# Side-chain swaps in a minibinder against an MCBG-like protein

The target is an MCBG-like protein from Sphingobacterium.

Target sequence: MDELVKQTISKVSFNSELQQIKEFYKCTFEYCDFQNAALVDMIFTDCQFKSCNLSNIKLQGTQLDHIVFQDCKMLGIQFNECSSFAFHIEVKNSTLDYASFFERNMKKFKFDQCSLQHVDFEKANLQQVIFKDCDFLRARFEQCNLEGCDFRTSVNIQLDPENNRMKKSKFESEQLPGLLSKYQLLID

Starting binder sequence: MKTADEKVKDFLKEVIAAMDDDASPATLRSLLARAKEMIREYPNSRYRRMVEKYVDMIEERLAQ

The predicted pose of the binder on its target:
Amino acid sequence: MDELVKQTISKVSFNSELQQIKEFYKCTFEYCDFQNAALVDMIFTDCQFKSCNLSNIKLQGTQLDHIVFQDCKMLGIQFNECSSFAFHIEVKNSTLDYASFFERNMKKFKFDQCSLQHVDFEKANLQQVIFKDCDFLRARFEQCNLEGCDFRTSVNIQLDPENNRMKKSKFESEQLPGLLSKYQLLID
Amino acid sequence: MKTADEKVKDFLKEVIAAMDDDASPATLRSLLARAKEMIREYPNSRYRRMVEKYVDMIEERLAQ
């Protein structure tokens, strides 16, 4: 059996039976512990992960086509290693600290109530991404396309406007000092 | 020489681009017919489920 369709997978740890399944279509994973699992060369289409531990999963060659992550622990995931084909995720109420989206096309993605501390966004296309109530402490924004990106409601944003494309990006006024940190200004 | 999976993946790239560009109903009807042919011609492709997904999406959009 190398595919699962419209199944709910609940309260399991990653095992050899799951490792032999290469395709998941419209499946829901809930309360699963997949920490450090090798999800290599798999296809996930229209799947949901709810209340799962996905920290440090390996995604080499894996396709993530319209995946929703909700209430998940997703530390250190290297999304830059997954297939770029059809790559689309939405993340809600989850921790992605230390993850990487290096050079990923993420246009119009949505992150809602996520911890994104130390996340690598270098060279990512973040056009029109909505970051609602997110925490960017020490996240890396280098050579990004941030055009139309919405940062309102998020915290700890620090990035260099001279090193990123920012046309029509949206900020609250309280966030602007984080765009000027390279100038070492004294602001009251 | 492209494999079956490569042919279906290339077709899916065309469909995804057309959906993102709000393609005309005429274009969508053509893609729908081709998608159904892809399912029949390549029933064991690892991308078959994605083609089925887009058949449903195109049919829904054309019904509006």
């Amino acid at each position: 059996m190398d595919e699962l369709v419209k199944q709910t997978i609940s309260k399991v740890s990653f095992n050899s039976e799951l490792q032999q399944i290469k395709e998941f279509y419209k499946c829901t994973f809930e309360y699963c512990d997949f920490q450090n699992a090798a999800l290599v060369d798999m296809i996930f289409t229209d799947c949901q992960f709810k209340s799962c531990n996905l920290s440090n999963i390996k995604l080499q060659g894996t396709q993530l086509d319209h995946i929703v992550f909700q209430d998940c622990k997703m530390l250190g995931i290297q999304f830059n290693e997954c297939s770029s084909f059809a790559f689309h995720i939405e993340v809600k109420n989850s921790t992605l600290d230390y993850a990487s989206f290096f050079e990923r096309n993420m246009k119009k993605f949505k992150f809602d109530q996520c911890s994104l501390q130390h996340v690598d966004f270098e060279k990512a296309n973040l056009q029109q991404v909505i970051f609602k109530d997110c925490d960017f402490l020490r996240a890396r924004f280098e050579q990004c396309n941030l055009e139309g990106c919405d940062f309102r409601t998020s915290v700890n944003i620090q990035l260099d406007p001279e090193n990123n494309r920012m046309k029509k990006s949206k900020f609250e006024s309280e966030q602007l000092p984080g765009l000027l940190s390279k100038y070492q200004l004294l602001i009251d | 020489m492209k494999t079956a999976d490569e042919k279906v993946k290339d077709f899916l790239k065309e469909v995804i681009a057309a959906m993102d560009d709000d393609a005309s109903p005429a274009t969508l009807r053509s893609l729908l017919a081709r998608a159904k042919e892809m399912i029949r011609e390549y029933p064991n492709s690892r991308y078959r489920r994605m083609v089925e997904k887009y058949v449903d999406m195109i049919e829904e959009r054309l019904a509006q």

All structures and outcomes here are computed predictions, untested by experiment.

## 1. K13L and I16F

What do the swaps K13L and I16F do in helix 1 of the starting binder, our first template?

Result: The modelled interface deteriorates, and the template stays. Both original side chains rest against target F85. Their hydrophobic replacements might seem suited to that ring, but the candidate cannot be placed reliably, so contacts offer no explanation.

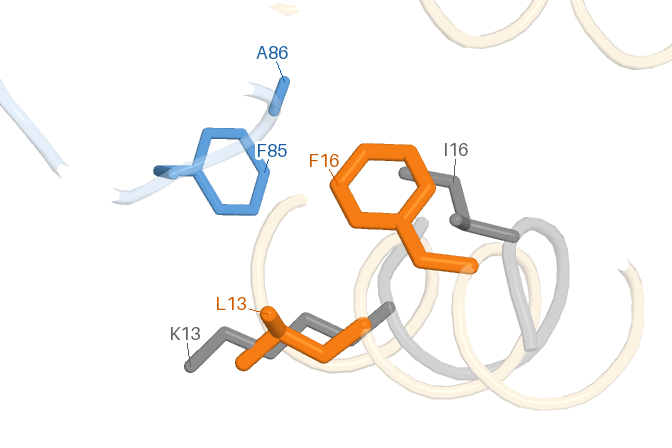
K13L and I16F near target F85 and A86, with old side chains gray, new ones orange and target residues blue. The close-ups each come from a single predicted structure, whose polar contacts are dashed; some don't hold up in repeat predictions, and the text doesn't count them.

## 2. M50S

How does M50S in helix 3 fare?

Result: It comes out ahead in the prediction and becomes the template. Methionine lies against target F85, whereas serine hydrogen-bonds to Q63 and D65 on a target strand. A small hydroxyl group probably suits this polar patch.

Elsewhere, binder R48 gains a salt bridge to target E23, R49 meets target T45, and E52 hydrogen-bonds to target Y25. Binder R46 loses its hydrogen bond to the backbone of target D41, and K53 its polar links to target D65 and H66.

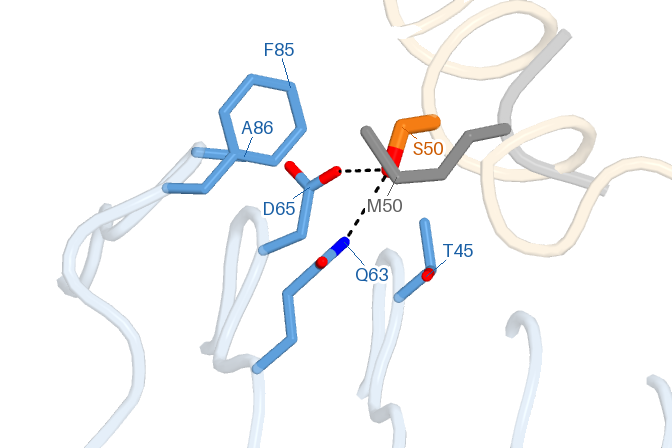
M50S with target Q63, D65 and F85.

## 3. Y47F, S50N and K53R

What follows from combining Y47F, S50N and K53R in helix 3?

Result: The candidate falls behind in the prediction and is dropped. In the template, Y47 touches target Q63 and F85, S50 bonds to target Q63 and D65, and K53 pairs with target D46. Each swap keeps broadly similar chemistry, yet no dependable binding arrangement emerges, and the cause is unresolved.

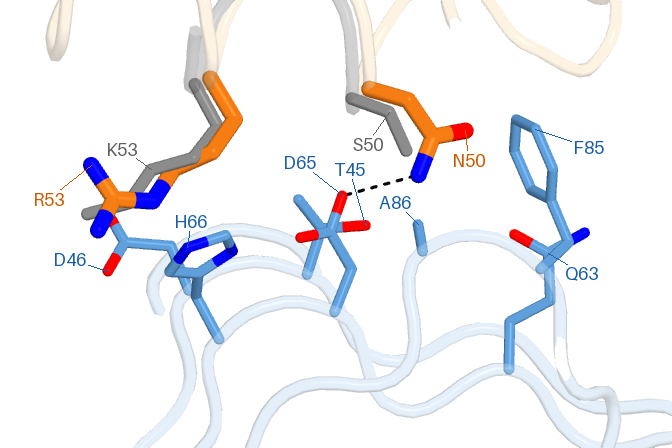
S50N and K53R with target D46, Q63, D65 and H66.

## 4. R46P and K53A

What if R46P, in the loop before helix 3, accompanies K53A?

Result: The modelled interface deteriorates sharply, and neither swap is kept. Template R46 rests on target I43, while K53 contacts target H66 and forms a salt bridge with target D46. Proline restricts the backbone and alanine has little reach, so either could contribute, but the candidate's placement is uncertain.

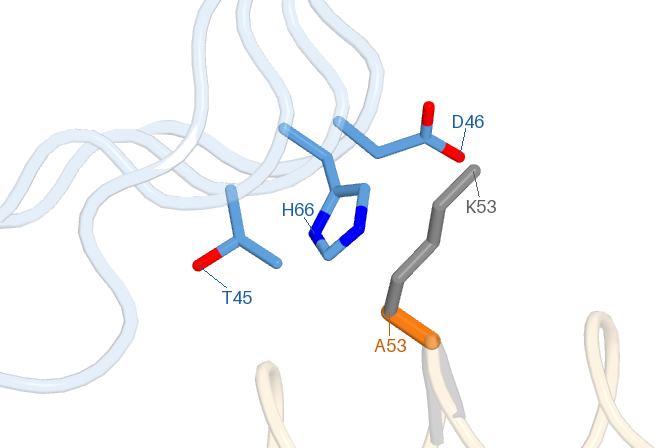
K53A overlaid on the template's pose, near target T45, D46 and H66.

## 5. R48K, R49F and E52I

How does helix 3 respond to R48K, R49F and E52I?

Result: The prediction is about level, so the template stays. K48 preserves the salt bridges to target E3 and E23. F49 gives up arginine's bridge to target E3 and contact with T45, lying instead across target E3, V5, E23 and Y25. I52 only grazes target Y25, losing the hydrogen bond. New packing may offset the lost polar contacts.

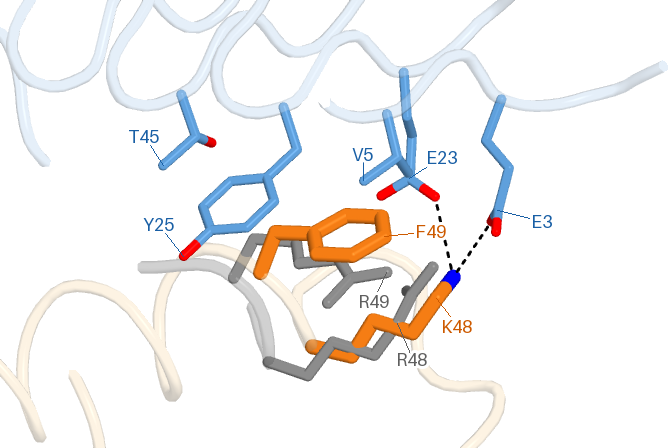
R48K and R49F with target E3, V5, E23 and Y25.

## 6. D56E

What does lengthening an acidic side chain in helix 3 with D56E do?

Result: The modelled interface improves, and the swap is carried forward. Both acids form a salt bridge with K26 in a target loop and sit near the like-charged target D46. Glutamate's extra reach may allow better geometry, though the unchanged contacts do not establish this.

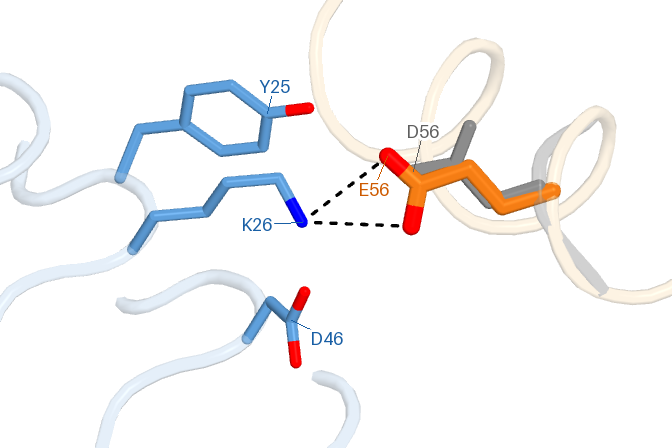
D56E with target Y25, K26 and D46.

## 7. K13T and K53L

What happens when K13T and K53L replace lysines in helices 1 and 3?

Result: This candidate comes out ahead in the prediction and is the new template. L53 gives up the salt bridge to target D46 but still lies against D46 and H66, and adds target T45. T13 hardly reaches target F85, and binder E52 loses its hydrogen bond to target Y25. Fit may matter more than charge at position 53, although neither swap is tested alone.

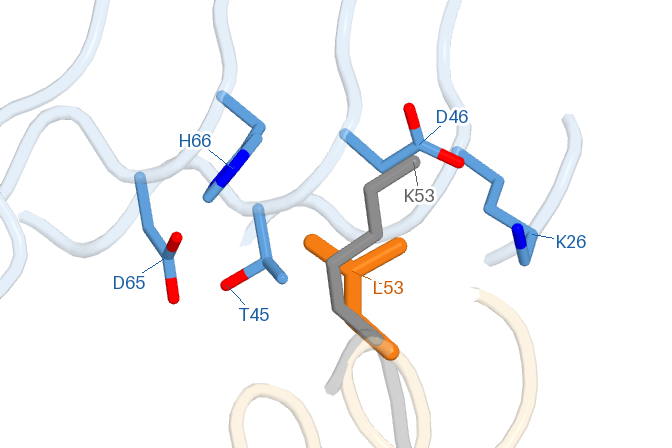
K53L with target T45, D46 and H66.

## 8. D22L, R49V and E56L

How does the loop swap D22L fare alongside R49V and E56L in helix 3?

Result: It lands far behind in the prediction, and the template stays. The swaps remove the charges that pair with target K108, E3 and K26, respectively, and the candidate has no trustworthy placement. Losing those salt bridges is a plausible cause, as is disturbing R49's packing against target Y25 and T45.

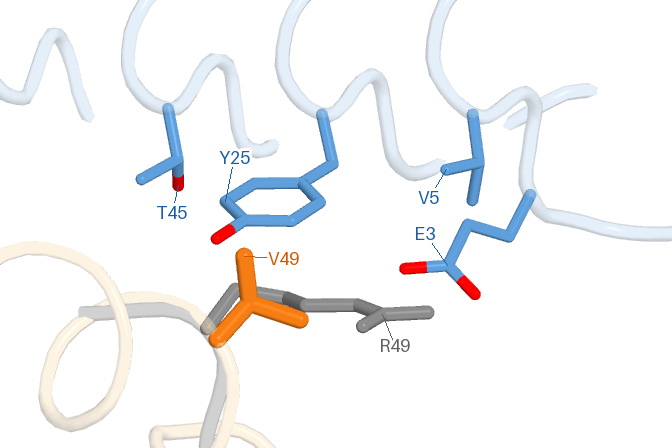
R49V overlaid on the template's pose, near target E3, Y25 and T45.

## 9. R49E and V51A

What comes of reversing a charge with R49E while adding V51A?

Result: The modelled interface deteriorates greatly, and both swaps are discarded. The binder sits differently: E49 touches target H66 and approaches the like-charged D46, abandoning arginine's contacts with target E3, Y25 and T45. Repulsion from target E3 may contribute. Binder position 51 has no consistent target contact before or after.

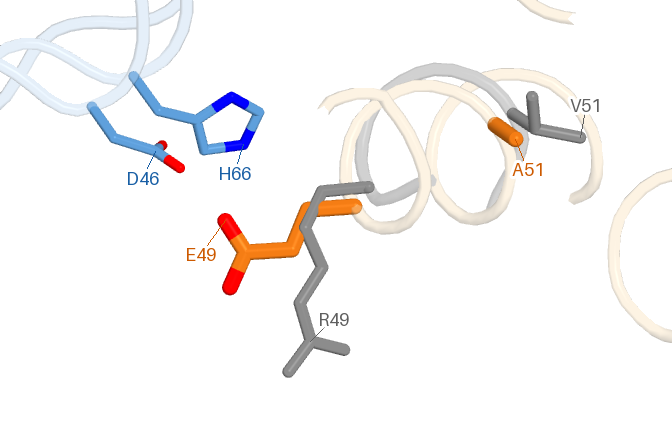
R49E and V51A near target D46 and H66, with the old binder overlaid on the new pose.

## 10. Y47V and S50H

What is the effect of pairing Y47V with S50H?

Result: The candidate comes out far behind in the prediction and is set aside. V47 keeps contact with target F85 but loses Q63. H50 still hydrogen-bonds to target Q63, but merely presses against D65 and F85. Binder Y54 gains a hydrogen bond to target D65, while R49 loses target T45. Histidine may be too bulky here, though valine could share the blame.

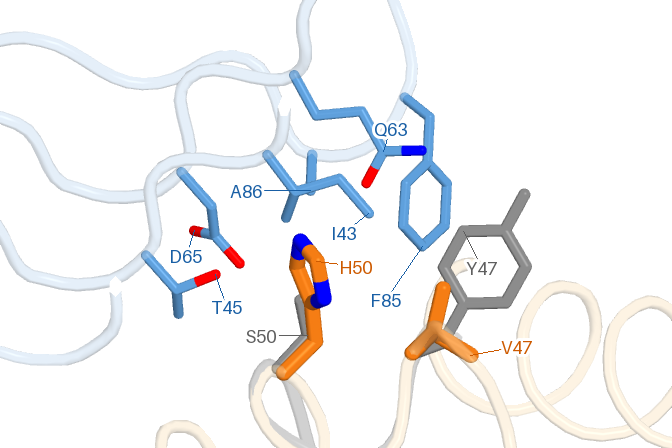
Y47V and S50H with target Q63, D65 and F85.

## 11. K7I, A17E and A33P

What do K7I and A17E in helix 1 do together with A33P in helix 2?

Result: The modelled interface improves, and all three join the template. None of these positions touches the target consistently, before or after, so contacts do not explain the gain.

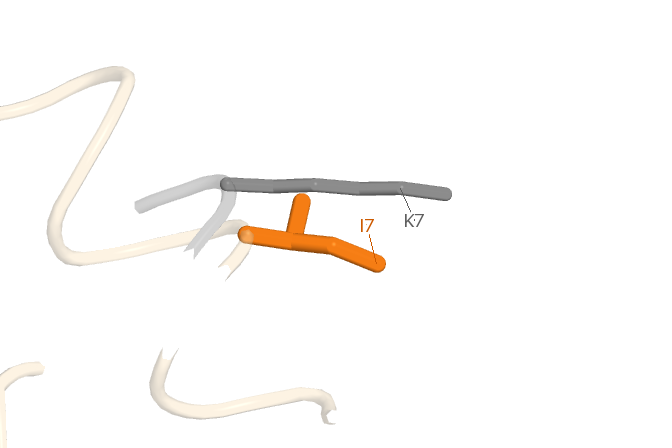
K7I, with no target residue close enough to draw.

## 12. M57S

How does M57S in helix 3 compare with the template?

Result: It trails far behind in the prediction, so methionine stays. M57 leans on H66 in a target loop, whereas serine makes no lasting target contact. The long, nonpolar side chain probably supplies packing that serine is too short to provide.

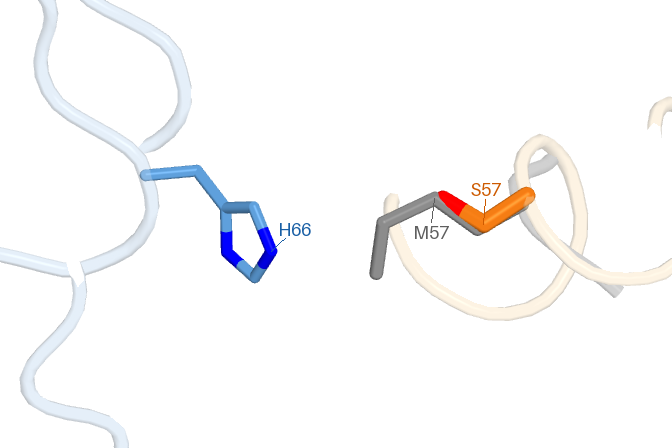
M57S with target H66.

## 13. E52I, E56W and M57N

What if helix 3 carries E52I, E56W and M57N?

Result: The modelled interface deteriorates severely, and the template stands. E52 only brushes target Y25, but E56 pairs with target K26 and M57 rests on target H66. Losing the acid at 56 or the methionine could matter, though without a reliable placement the new contacts are unknown.

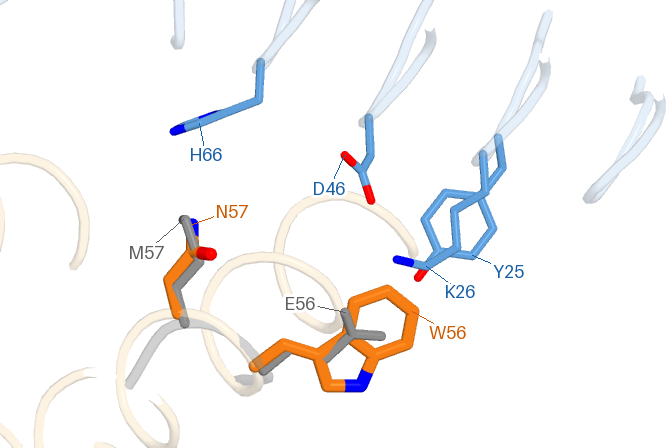
E56W and M57N overlaid on the template's pose, near target K26, D46 and H66.

## 14. R49V

What does R49V do alone?

Result: It puts the candidate far behind in the prediction and is not kept. The binder shifts, and valine meets target H66 instead of E3, Y25 and T45. Since the candidate containing F49 holds level, a side chain large enough to reach target Y25 may matter more than positive charge itself.

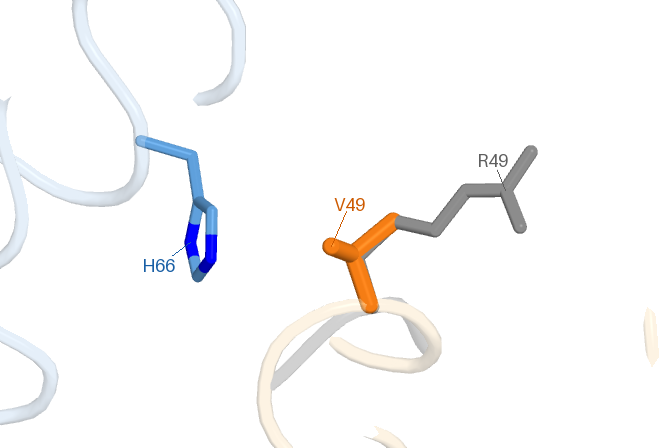
R49V near target H66, with the old binder overlaid on the new pose.

## 15. Y47T

How does Y47T affect the design?

Result: The modelled interface deteriorates, so tyrosine stays. Threonine, like valine earlier, touches target F85 but loses Q63. These short, branched side chains seem unable to span both.

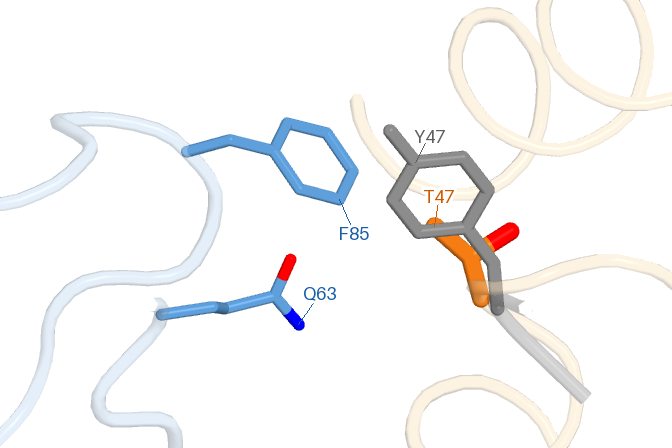
Y47T with target Q63 and F85.

## The best design and what the target wants

Candidate 11 is the overall best, far ahead of the start in the prediction. It carries K7I, K13T, A17E, A33P, M50S, K53L and D56E.

Final binder sequence: MKTADEIVKDFLTEVIEAMDDDASPATLRSLLPRAKEMIREYPNSRYRRSVELYVEMIEERLAQ

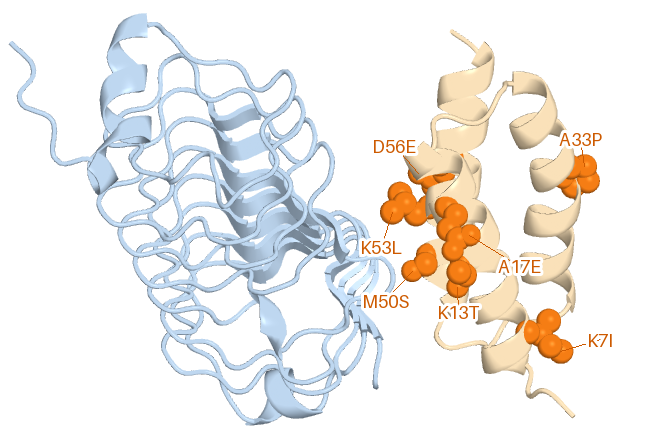
The final complex, with the target pale blue, the binder pale orange and changed side chains as orange spheres.

The predictions favor an interface carried mainly by binder helix 3. They prefer tyrosine at 47 against target Q63 and F85, a small hydrogen-bonding serine at 50 for target Q63 and D65, and a large side chain such as arginine at 49 for target E3 and Y25. Leucine at 53 and methionine at 57 provide nonpolar packing around target H66. A positive residue at 48 complements target E3 and E23, and glutamate at 56 complements target K26. Outside this helix, binder K9, L12 and I16 gather on target F85, R46 meets target I43, and D22 pairs with target K108.

The predictions argue against short side chains at binder positions 47, 49 and 57. Less certainly, because the swaps come in combination, they also disfavor enlarging residue 50, placing an acid at 49, or exchanging the acids at 22 and 56 for hydrophobic residues.